The starting design is a 73-residue minibinder that lays one of its strands alongside a strand of its target, an ASCH domain-containing protein from Micrococcales.

Target sequence: MSRIATFWAAARAAAPELPEDPPAADRIWGFGATPEHADSLLALVLAGVKTGTASYLWEYEAEGEPLPAAGEYDIILDGSGHPRAVTVTNSVEVVPFDEVTDEHARAEGEDDRSLESWRRIHRDFYEQHVDLARPFASDMPMVCERFRVVFAG

Starting design: MKIYIYRNGDSLVLSPEKDLKWVKFPRGRWRLVEYVGETDVSDIEKVKAYAKREGYTLYLRNEKGKLRRLPLN

Computed backbone of the complex, before any changes:
Amino acid sequence: MSRIATFWAAARAAAPELPEDPPAADRIWGFGATPEHADSLLALVLAGVKTGTASYLWEYEAEGEPLPAAGEYDIILDGSGHPRAVTVTNSVEVVPFDEVTDEHARAEGEDDRSLESWRRIHRDFYEQHVDLARPFASDMPMVCERFRVVFAG
Amino acid sequence: MKIYIYRNGDSLVLSPEKDLKWVKFPRGRWRLVEYVGETDVSDIEKVKAYAKREGYTLYLRNEKGKLRRLPLN
Repeated sequence: MSRIATFWAAARAAAPELPEDPPAADRIWGFGATPEHADSLLALVLAGVKTGTASYLWEYEAEGEPLPAAGEYDIILDGSGHPRAVTVTNSVEVVPFDEVTDEHARAEGEDDRSLESWRRIHRDFYEQHVDLARPFASDMPMVCERFRVVFAG
Repeated sequence: MKIYIYRNGDSLVLSPEKDLKWVKFPRGRWRLVEYVGETDVSDIEKVKAYAKREGYTLYLRNEKGKLRRLPLN
């Protein structure tokens, strides 16, 4: 039995409402830009500190991909690629970067959890890791998600 | 030129970089890939035909590590 299948079986035993099949491969992933970053963000998720994430609408548009939706399950990997959490999306909101709230920044749980840190981190991430022809703009649309942990292995 | 083929679920990733394991997929999601083979850049149309037949999404990874979806026609 694969590592994902074993993890999913344990998740279903603890949370019987979960579907029989695990999420598709594109919903099995890790946060951040490096294995170390993935480990640190996952630790925040497991501690209940990180209950939000944000992505860039322009990336969805460039790829022609649908936005995430409430009720979707994901498997979150650690920096070594091992499954560690099942999450469910509670809500999705598209807001301009400069209108993202203190509450969402706090929910992302990074650094000192302030809005100023959130803005710096997400601008830096866009400029360093998102390869689009569109430069950062303070009114660029952010896809802000809230989620909860359903199972932690 | 040699091109390595990697897989994650229903996605194939083509890259000249050997030994990839952790690849950034669309929407800023890092996923594990496994090596599944290699080919030559001159044979990419055969890989596209295979991906279309088997139902894979096919990506080409650029030098910055960004994936570009390849049309399968």

Binder W30 pairs backbone to backbone with target G30, and binder W22 rests on a patch around target L77 and G79. Binder K24, R27 and R29 form salt bridges with target E59, E65 and D74, respectively. All structures here are predicted, and every binding outcome is computed from them, not measured. Each mutant is made from and compared with the baseline, the best design so far.

## Mutant 1: position 8

Binder N8, which grazes target A25 and D26, becomes M. The substitution is predicted to weaken binding and is dropped. The mutant has no reliable modelled placement, and the faint original contacts do not explain the loss.

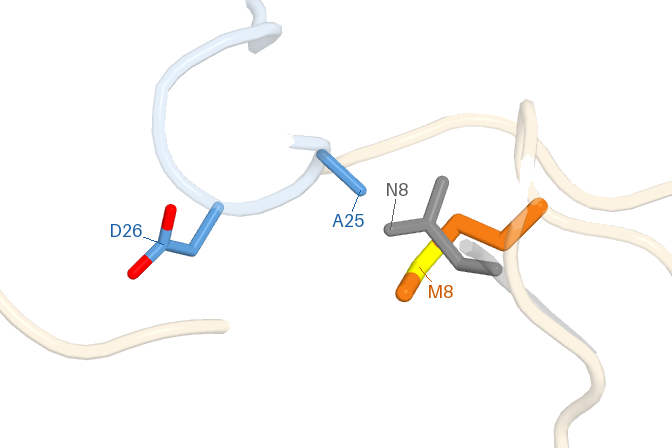
N to M at position 8, with the old side chain gray, the new one orange, and target A25 and D26 blue. In every panel, a dashed line is a polar contact in that particular model; the description keeps to bonds found in a majority of the models.

## Mutant 2: positions 27 and 31

R to K at position 27 accompanies R to F at position 31. Binder R27 contacts target Y60 and E65, while binder R31 lies against target D26. Swapping in the pair is expected to leave a weaker binder, so both arginines stay. No dependable complex emerges. Arginine may suit these acidic surroundings better, but the two effects cannot be separated.

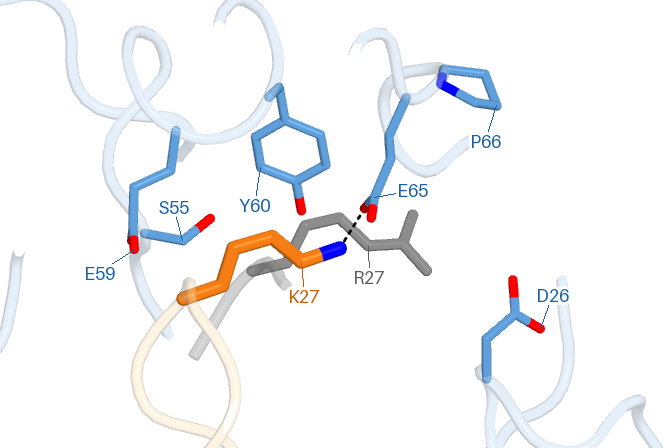
R to K at position 27, near target E59, Y60 and E65.

## Mutant 3: position 29

R to Q at position 29 replaces a side chain that lies on target W29 and pairs with target D74, close to the like charge of target R27. Modelling says this weakens the interface, and arginine is kept. The new placement is uncertain, but the arginine's contacts plausibly outweigh the repulsion.

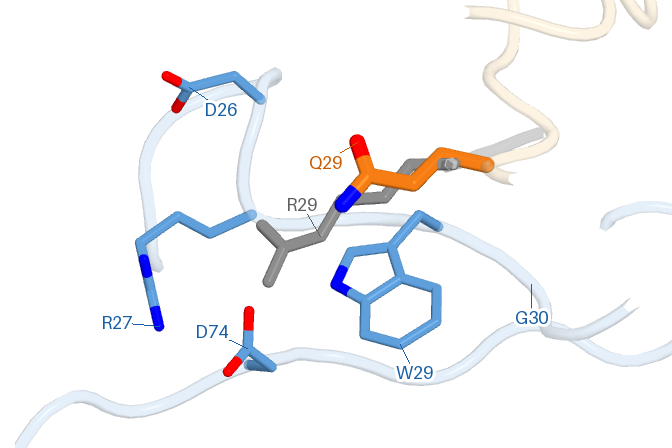
R to Q at position 29, near target R27, W29 and D74.

## Mutant 4: position 64

K to Q at position 64 alters a loop residue that only brushes target D131. The predicted effect on binding is neutral, and the baseline stands. Glutamine finds no lasting contact, consistent with a peripheral position.

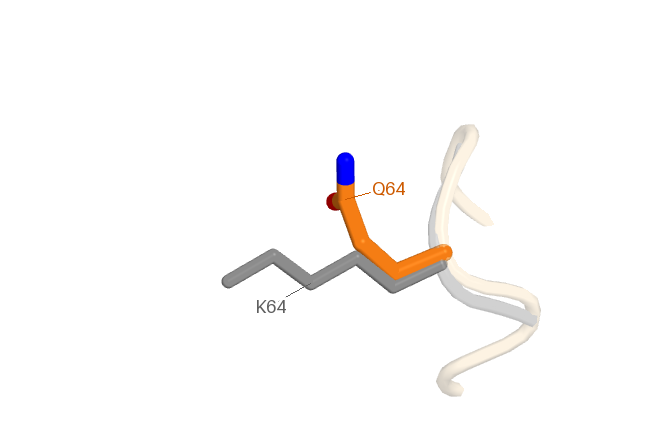
K to Q at position 64, with the old binder overlaid on the new pose and no target residue close enough to draw.

## Mutant 5: positions 29 and 32

R to P at position 29 and L to V at position 32 both fall in the pairing strand. The arginine contacts target W29 and D74, and the leucine target G81. The prediction is a likely poorer binder, and neither substitution is kept. The bound arrangement is unresolved. Proline may distort the strand, although the shorter valine could also contribute.

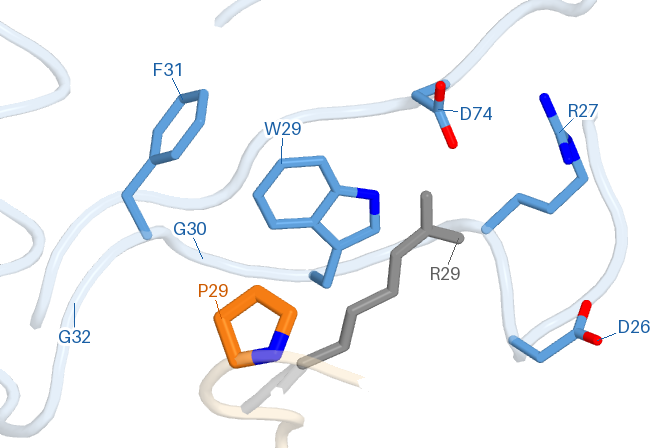
R to P at position 29, near target W29, G30 and D74.

## Mutant 6: position 30

W to L at position 30 replaces a residue that lies against target G32 and A33 and hydrogen-bonds to the backbone of the former. The substitution is predicted to improve binding greatly, and this mutant becomes the baseline.

Leucine keeps the strand pairing, gives up the bond to target G32, and fits against target G30, G32, A33 and T34. Binder W22 now reaches target P35, and binder K24 settles against target A33 and H129. A smaller aliphatic side chain probably fits this target loop better than the broad indole, letting its neighbors close in.

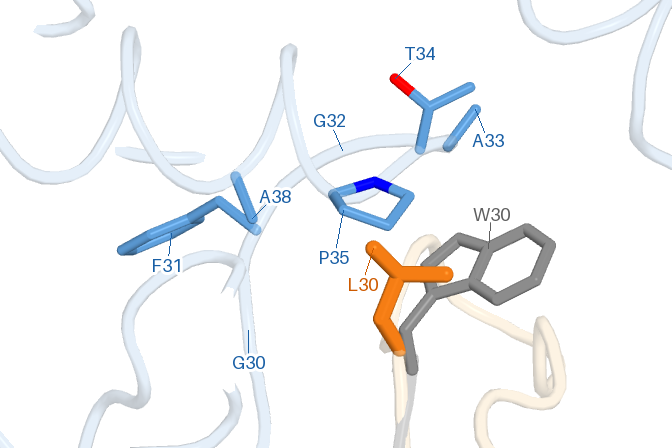
W to L at position 30, near target G30, G32, A33 and T34.

## Mutant 7: positions 29 and 31

R to V at position 29 and R to F at position 31 replace arginines that both now contact target D26 and W29. Swapping them in is expected to leave a far weaker binder, so the baseline holds. No trustworthy placement results. The site may need side chains that can both lie along a tryptophan and offer a polar tip near an aspartate.

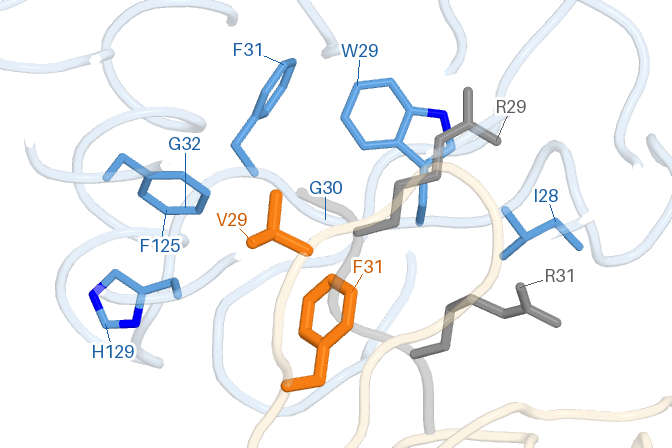
R to V at position 29 and R to F at position 31, near target I28, W29 and G30.

## Mutant 8: positions 24 and 30

K to W at position 24 comes with L to H at position 30. The lysine touches target A33 and H129, and the leucine lines the target loop from G32 to T34. The modelled interface weakens, and the pair is set aside. Tryptophan adds contact with target F125. Histidine restores the hydrogen bond to target G32 but loses packing, including on target T34, suggesting that fit matters more here than that bond.

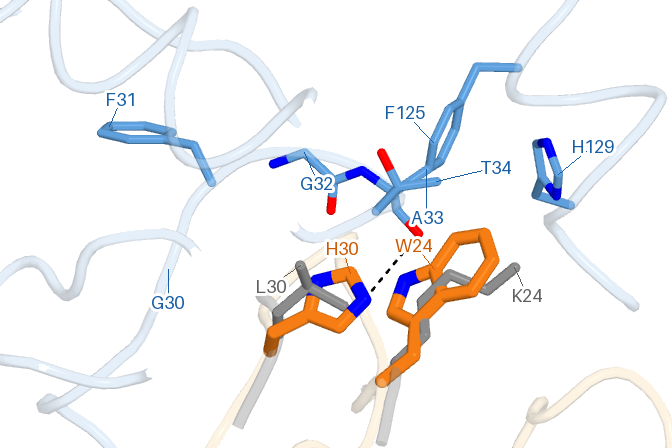
L to H at position 30 and K to W at position 24, near target G32, A33, F125 and H129.

## Mutant 9: positions 29 and 30

R to M at position 29 is combined with L to G at position 30. The arginine bonds to the backbone of target D26, and the leucine covers target G32 to T34. The computed effect is a large reduction in binding, so neither is retained. Methionine still lies on target W29, but glycine offers only backbone pairing. The binder shifts, and its W22 leaves target L77 and G81, perhaps because the strand has lost its side-chain anchor.

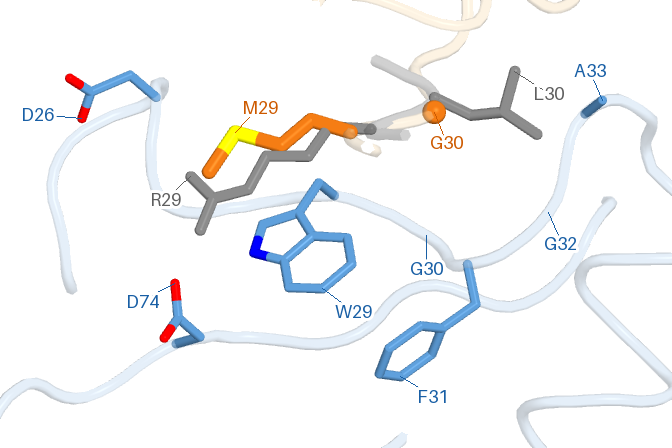
L to G at position 30 and R to M at position 29, near target D26, W29, G30 and A33.

## Mutant 10: position 30

L to V at position 30, made alone, shortens the side chain that reaches target A33 and T34. The prediction is a much poorer binder, and leucine stays. Valine preserves the backbone pairing with target G30 but none of the packing, and binder R31 loses target W29. Being hydrophobic is apparently insufficient without leucine's reach.

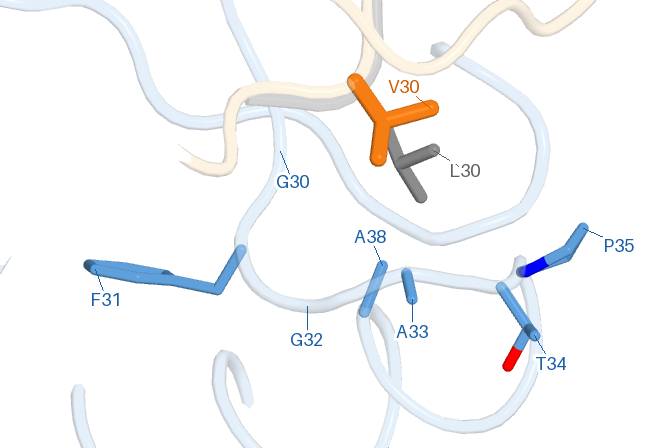
L to V at position 30, near target G30, A33 and T34.

## Mutant 11: positions 8, 28 and 30

This mutant carries N to F at position 8, G to V at position 28 and L to T at position 30. The asparagine skims target A25 and D26, the glycine skims target W29 to G32 and F125, and the leucine covers target G32 to T34. The set is predicted to weaken binding sharply and is discarded. With no credible complex, the cause is uncertain: threonine may be too short, and valine may crowd the paired strands.

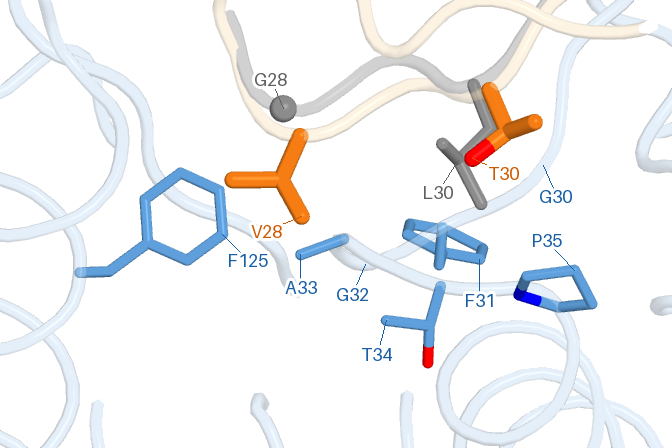
L to T at position 30 and G to V at position 28, overlaid on the earlier design's pose near target G30, G32 and F125.

## Mutant 12: positions 22, 25 and 30

W to R at position 22 and F to L at position 25 join L to W at position 30. Binder W22 covers target P35, L77, G79 and G81, binder F25 has no persistent contact, and binder L30 lines target G32 to T34. Swapping in all three is expected to leave a far weaker binder, and none is kept. The placement is unreliable. Restoring tryptophan at position 30 probably hurts by itself, obscuring the cost of the others.

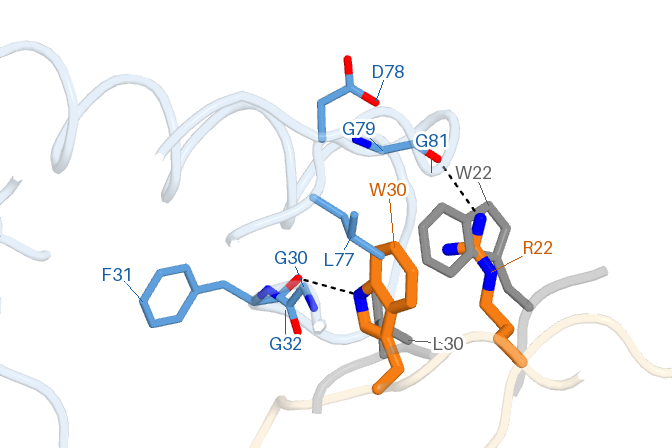
L to W at position 30 and W to R at position 22, near target G30, L77 and G79.

## Mutant 13: positions 8 and 31

N to A at position 8, on the fringe of target A25 and D26, accompanies R to M at position 31, which rests on target D26 and W29. Modelling indicates a weaker interface, so the baseline is unchanged. Alanine makes no stable contact and methionine only glancing ones, which points to the lost arginine packing without isolating it.

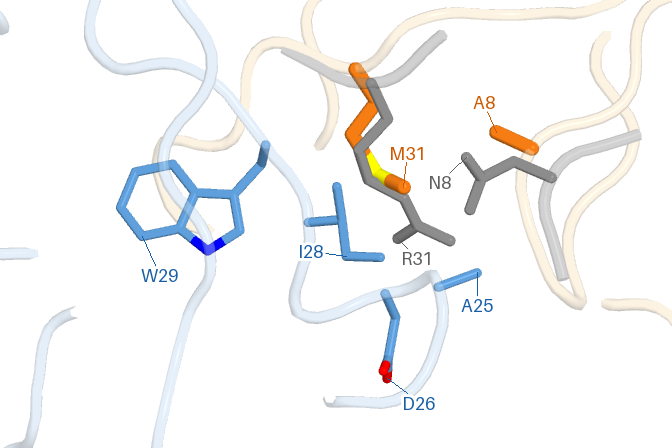
R to M at position 31 and N to A at position 8, near target A25, D26, I28 and W29.

## Mutant 14: positions 57 and 67

T to K at position 57 is paired with L to T at position 67. Binder T57 has no regular target partner, and binder L67 just reaches target D131. The predicted effect is a large improvement, and both substitutions enter the baseline.

Binder K57 forms salt bridges with target D26 and E65, while binder T67 stays marginal. Binder R69 replaces binder R27 in a salt bridge with target E65, and binder R68 meets target D131. Positive charge between the target carboxylates is a plausible cause, though neither substitution is tested alone.

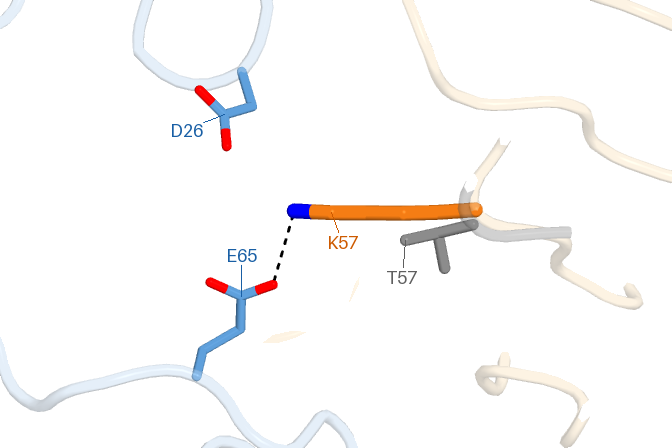
T to K at position 57, near target D26 and E65.

## Mutant 15: positions 24, 40 and 42

K to L at position 24 comes with D to E at position 40 and S to D at position 42. Only the lysine consistently touches the target, at A33, F125 and H129. The prediction is a likely better binder, and all three are carried forward. Leucine keeps the same partners, the acidic residues make no steady contact, and binder Y59 gains packing on target E63. The largely nonpolar patch may prefer an uncharged side chain, although the other substitutions could contribute.

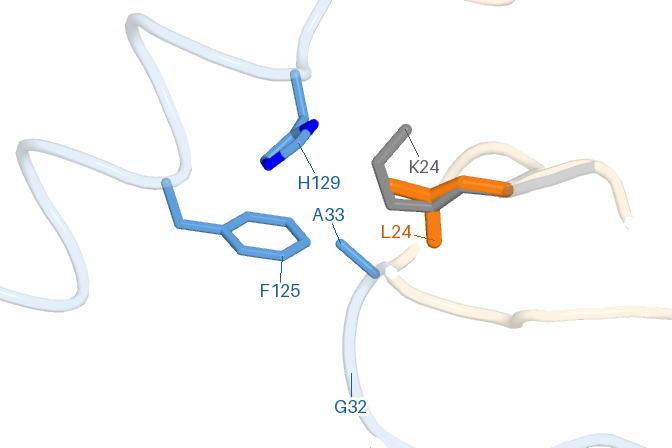
K to L at position 24, near target A33, F125 and H129.

## Mutant 16: positions 27, 31 and 69

The substitutions are R to M at position 27, R to N at position 31 and R to E at position 69. These arginines engage target E63, D26 and E65, respectively, among other residues. The combination is predicted to weaken binding and is not adopted. Methionine retains packing without the salt bridge, asparagine trades packing for a bond to the backbone of target I28, and glutamate sits near target E63 and E65. Poorer charge complementarity is the likely reason.

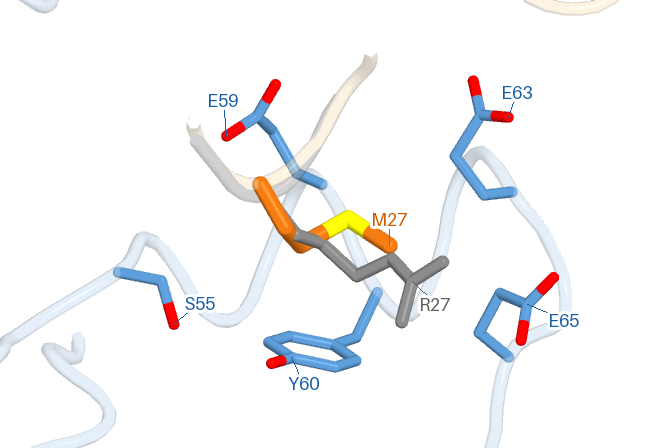
R to M at position 27, near target E59, Y60, E63 and E65.

## Mutant 17: position 10

D to E at position 10 lengthens a loop residue with no sustained target contact. Swapping it in is expected to leave an equally good binder, so aspartate remains. Glutamate keeps the charge and likewise finds no partner.

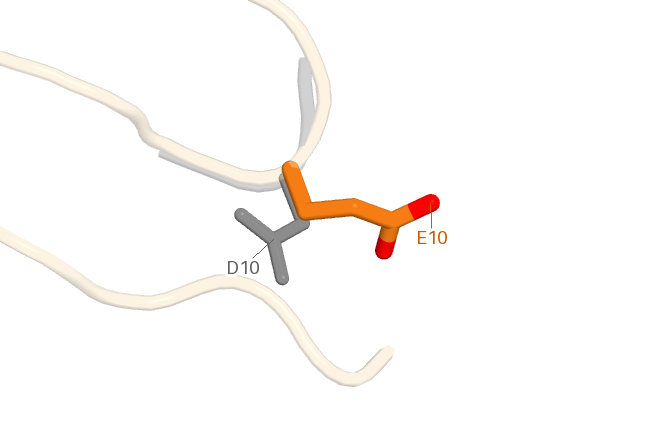
D to E at position 10, with no target residue close enough to draw.

## Mutant 18: position 68

R to N at position 68 replaces a salt-bridge partner of target D131. Modelling says the interface is about as strong as before, and the baseline stands. Asparagine hydrogen-bonds to the backbone of target D131, which may compensate.

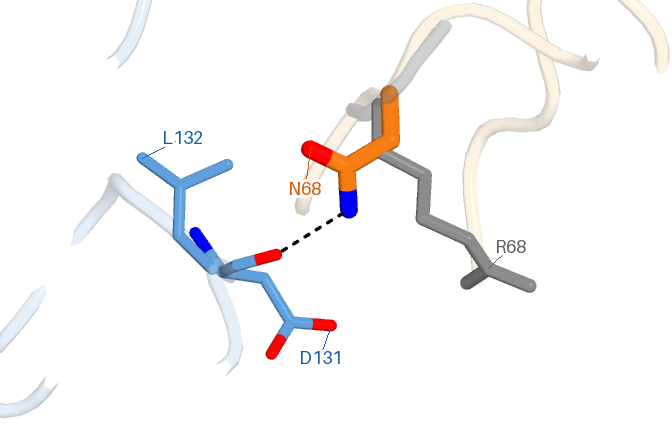
R to N at position 68, near target D131 and L132.

## Mutant 19: positions 27 and 30

R to K at position 27 accompanies L to V at position 30. The arginine contacts target E59, Y60, E63 and E65, and the leucine target G30, A33 and T34. The computed effect is a reduction in binding, and neither is kept. Lysine loses the salt bridge with target E63, and valine falls short of target A33 and T34. Both backbone hydrogen bonds survive, so the loss probably lies in the side chains.

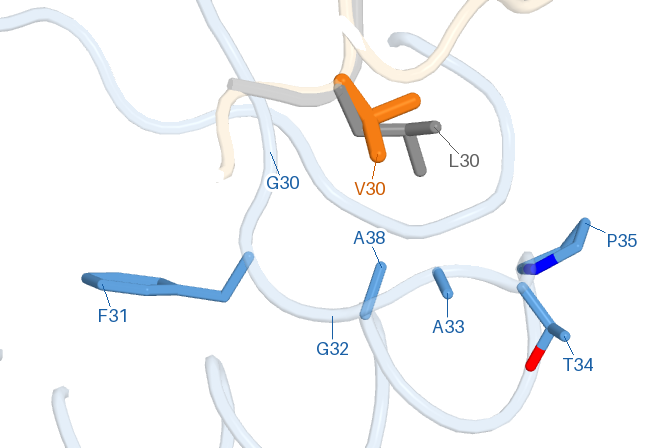
L to V at position 30, near target G30, A33 and T34.

## Final design and target preferences

The best design is mutant 15, predicted to bind far better than the start through a confidently modelled interface. It differs from the start at binder L24, L30, E40, D42, K57 and T67.

Final design: MKIYIYRNGDSLVLSPEKDLKWVLFPRGRLRLVEYVGETEVDDIEKVKAYAKREGYKLYLRNEKGKTRRLPLN

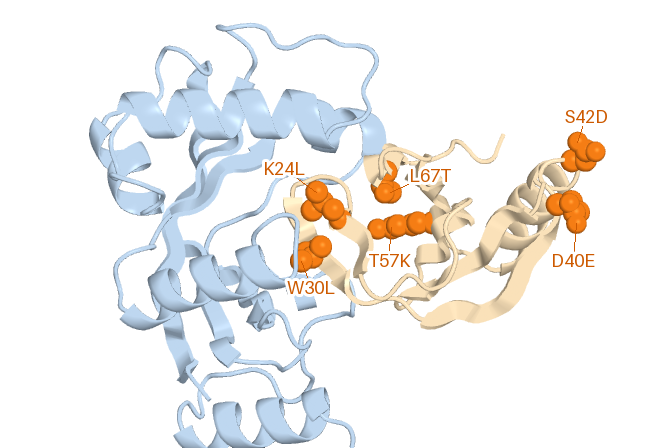
The final complex, with the target pale blue, the binder pale orange and side chains that differ from the start as orange spheres.

The predictions favor a binder strand paired with target G30, with leucine at position 30 reaching target A33 and T34. This preference is the best supported, since tryptophan and valine each fare far worse in direct comparisons. Nonpolar packing continues with binder W22 on target P35 and L77, binder L32 on target L77 and G81, and binder L24 on target A33, F125 and H129, though these positions are varied only in combination.

Around this core, the predictions favor long, positively charged side chains: arginines at binder positions 29 and 31 along target D26 and W29, lysine at 57 between target D26 and E65, and arginines at 27 and 69 facing target E63 and E65. Binder positions 10, 64 and 68 tolerate the polar substitutions tried. The predictions argue against short or aromatic residues at position 30, removing the pairing strand's arginines, and placing negative charge beside target E63 and E65.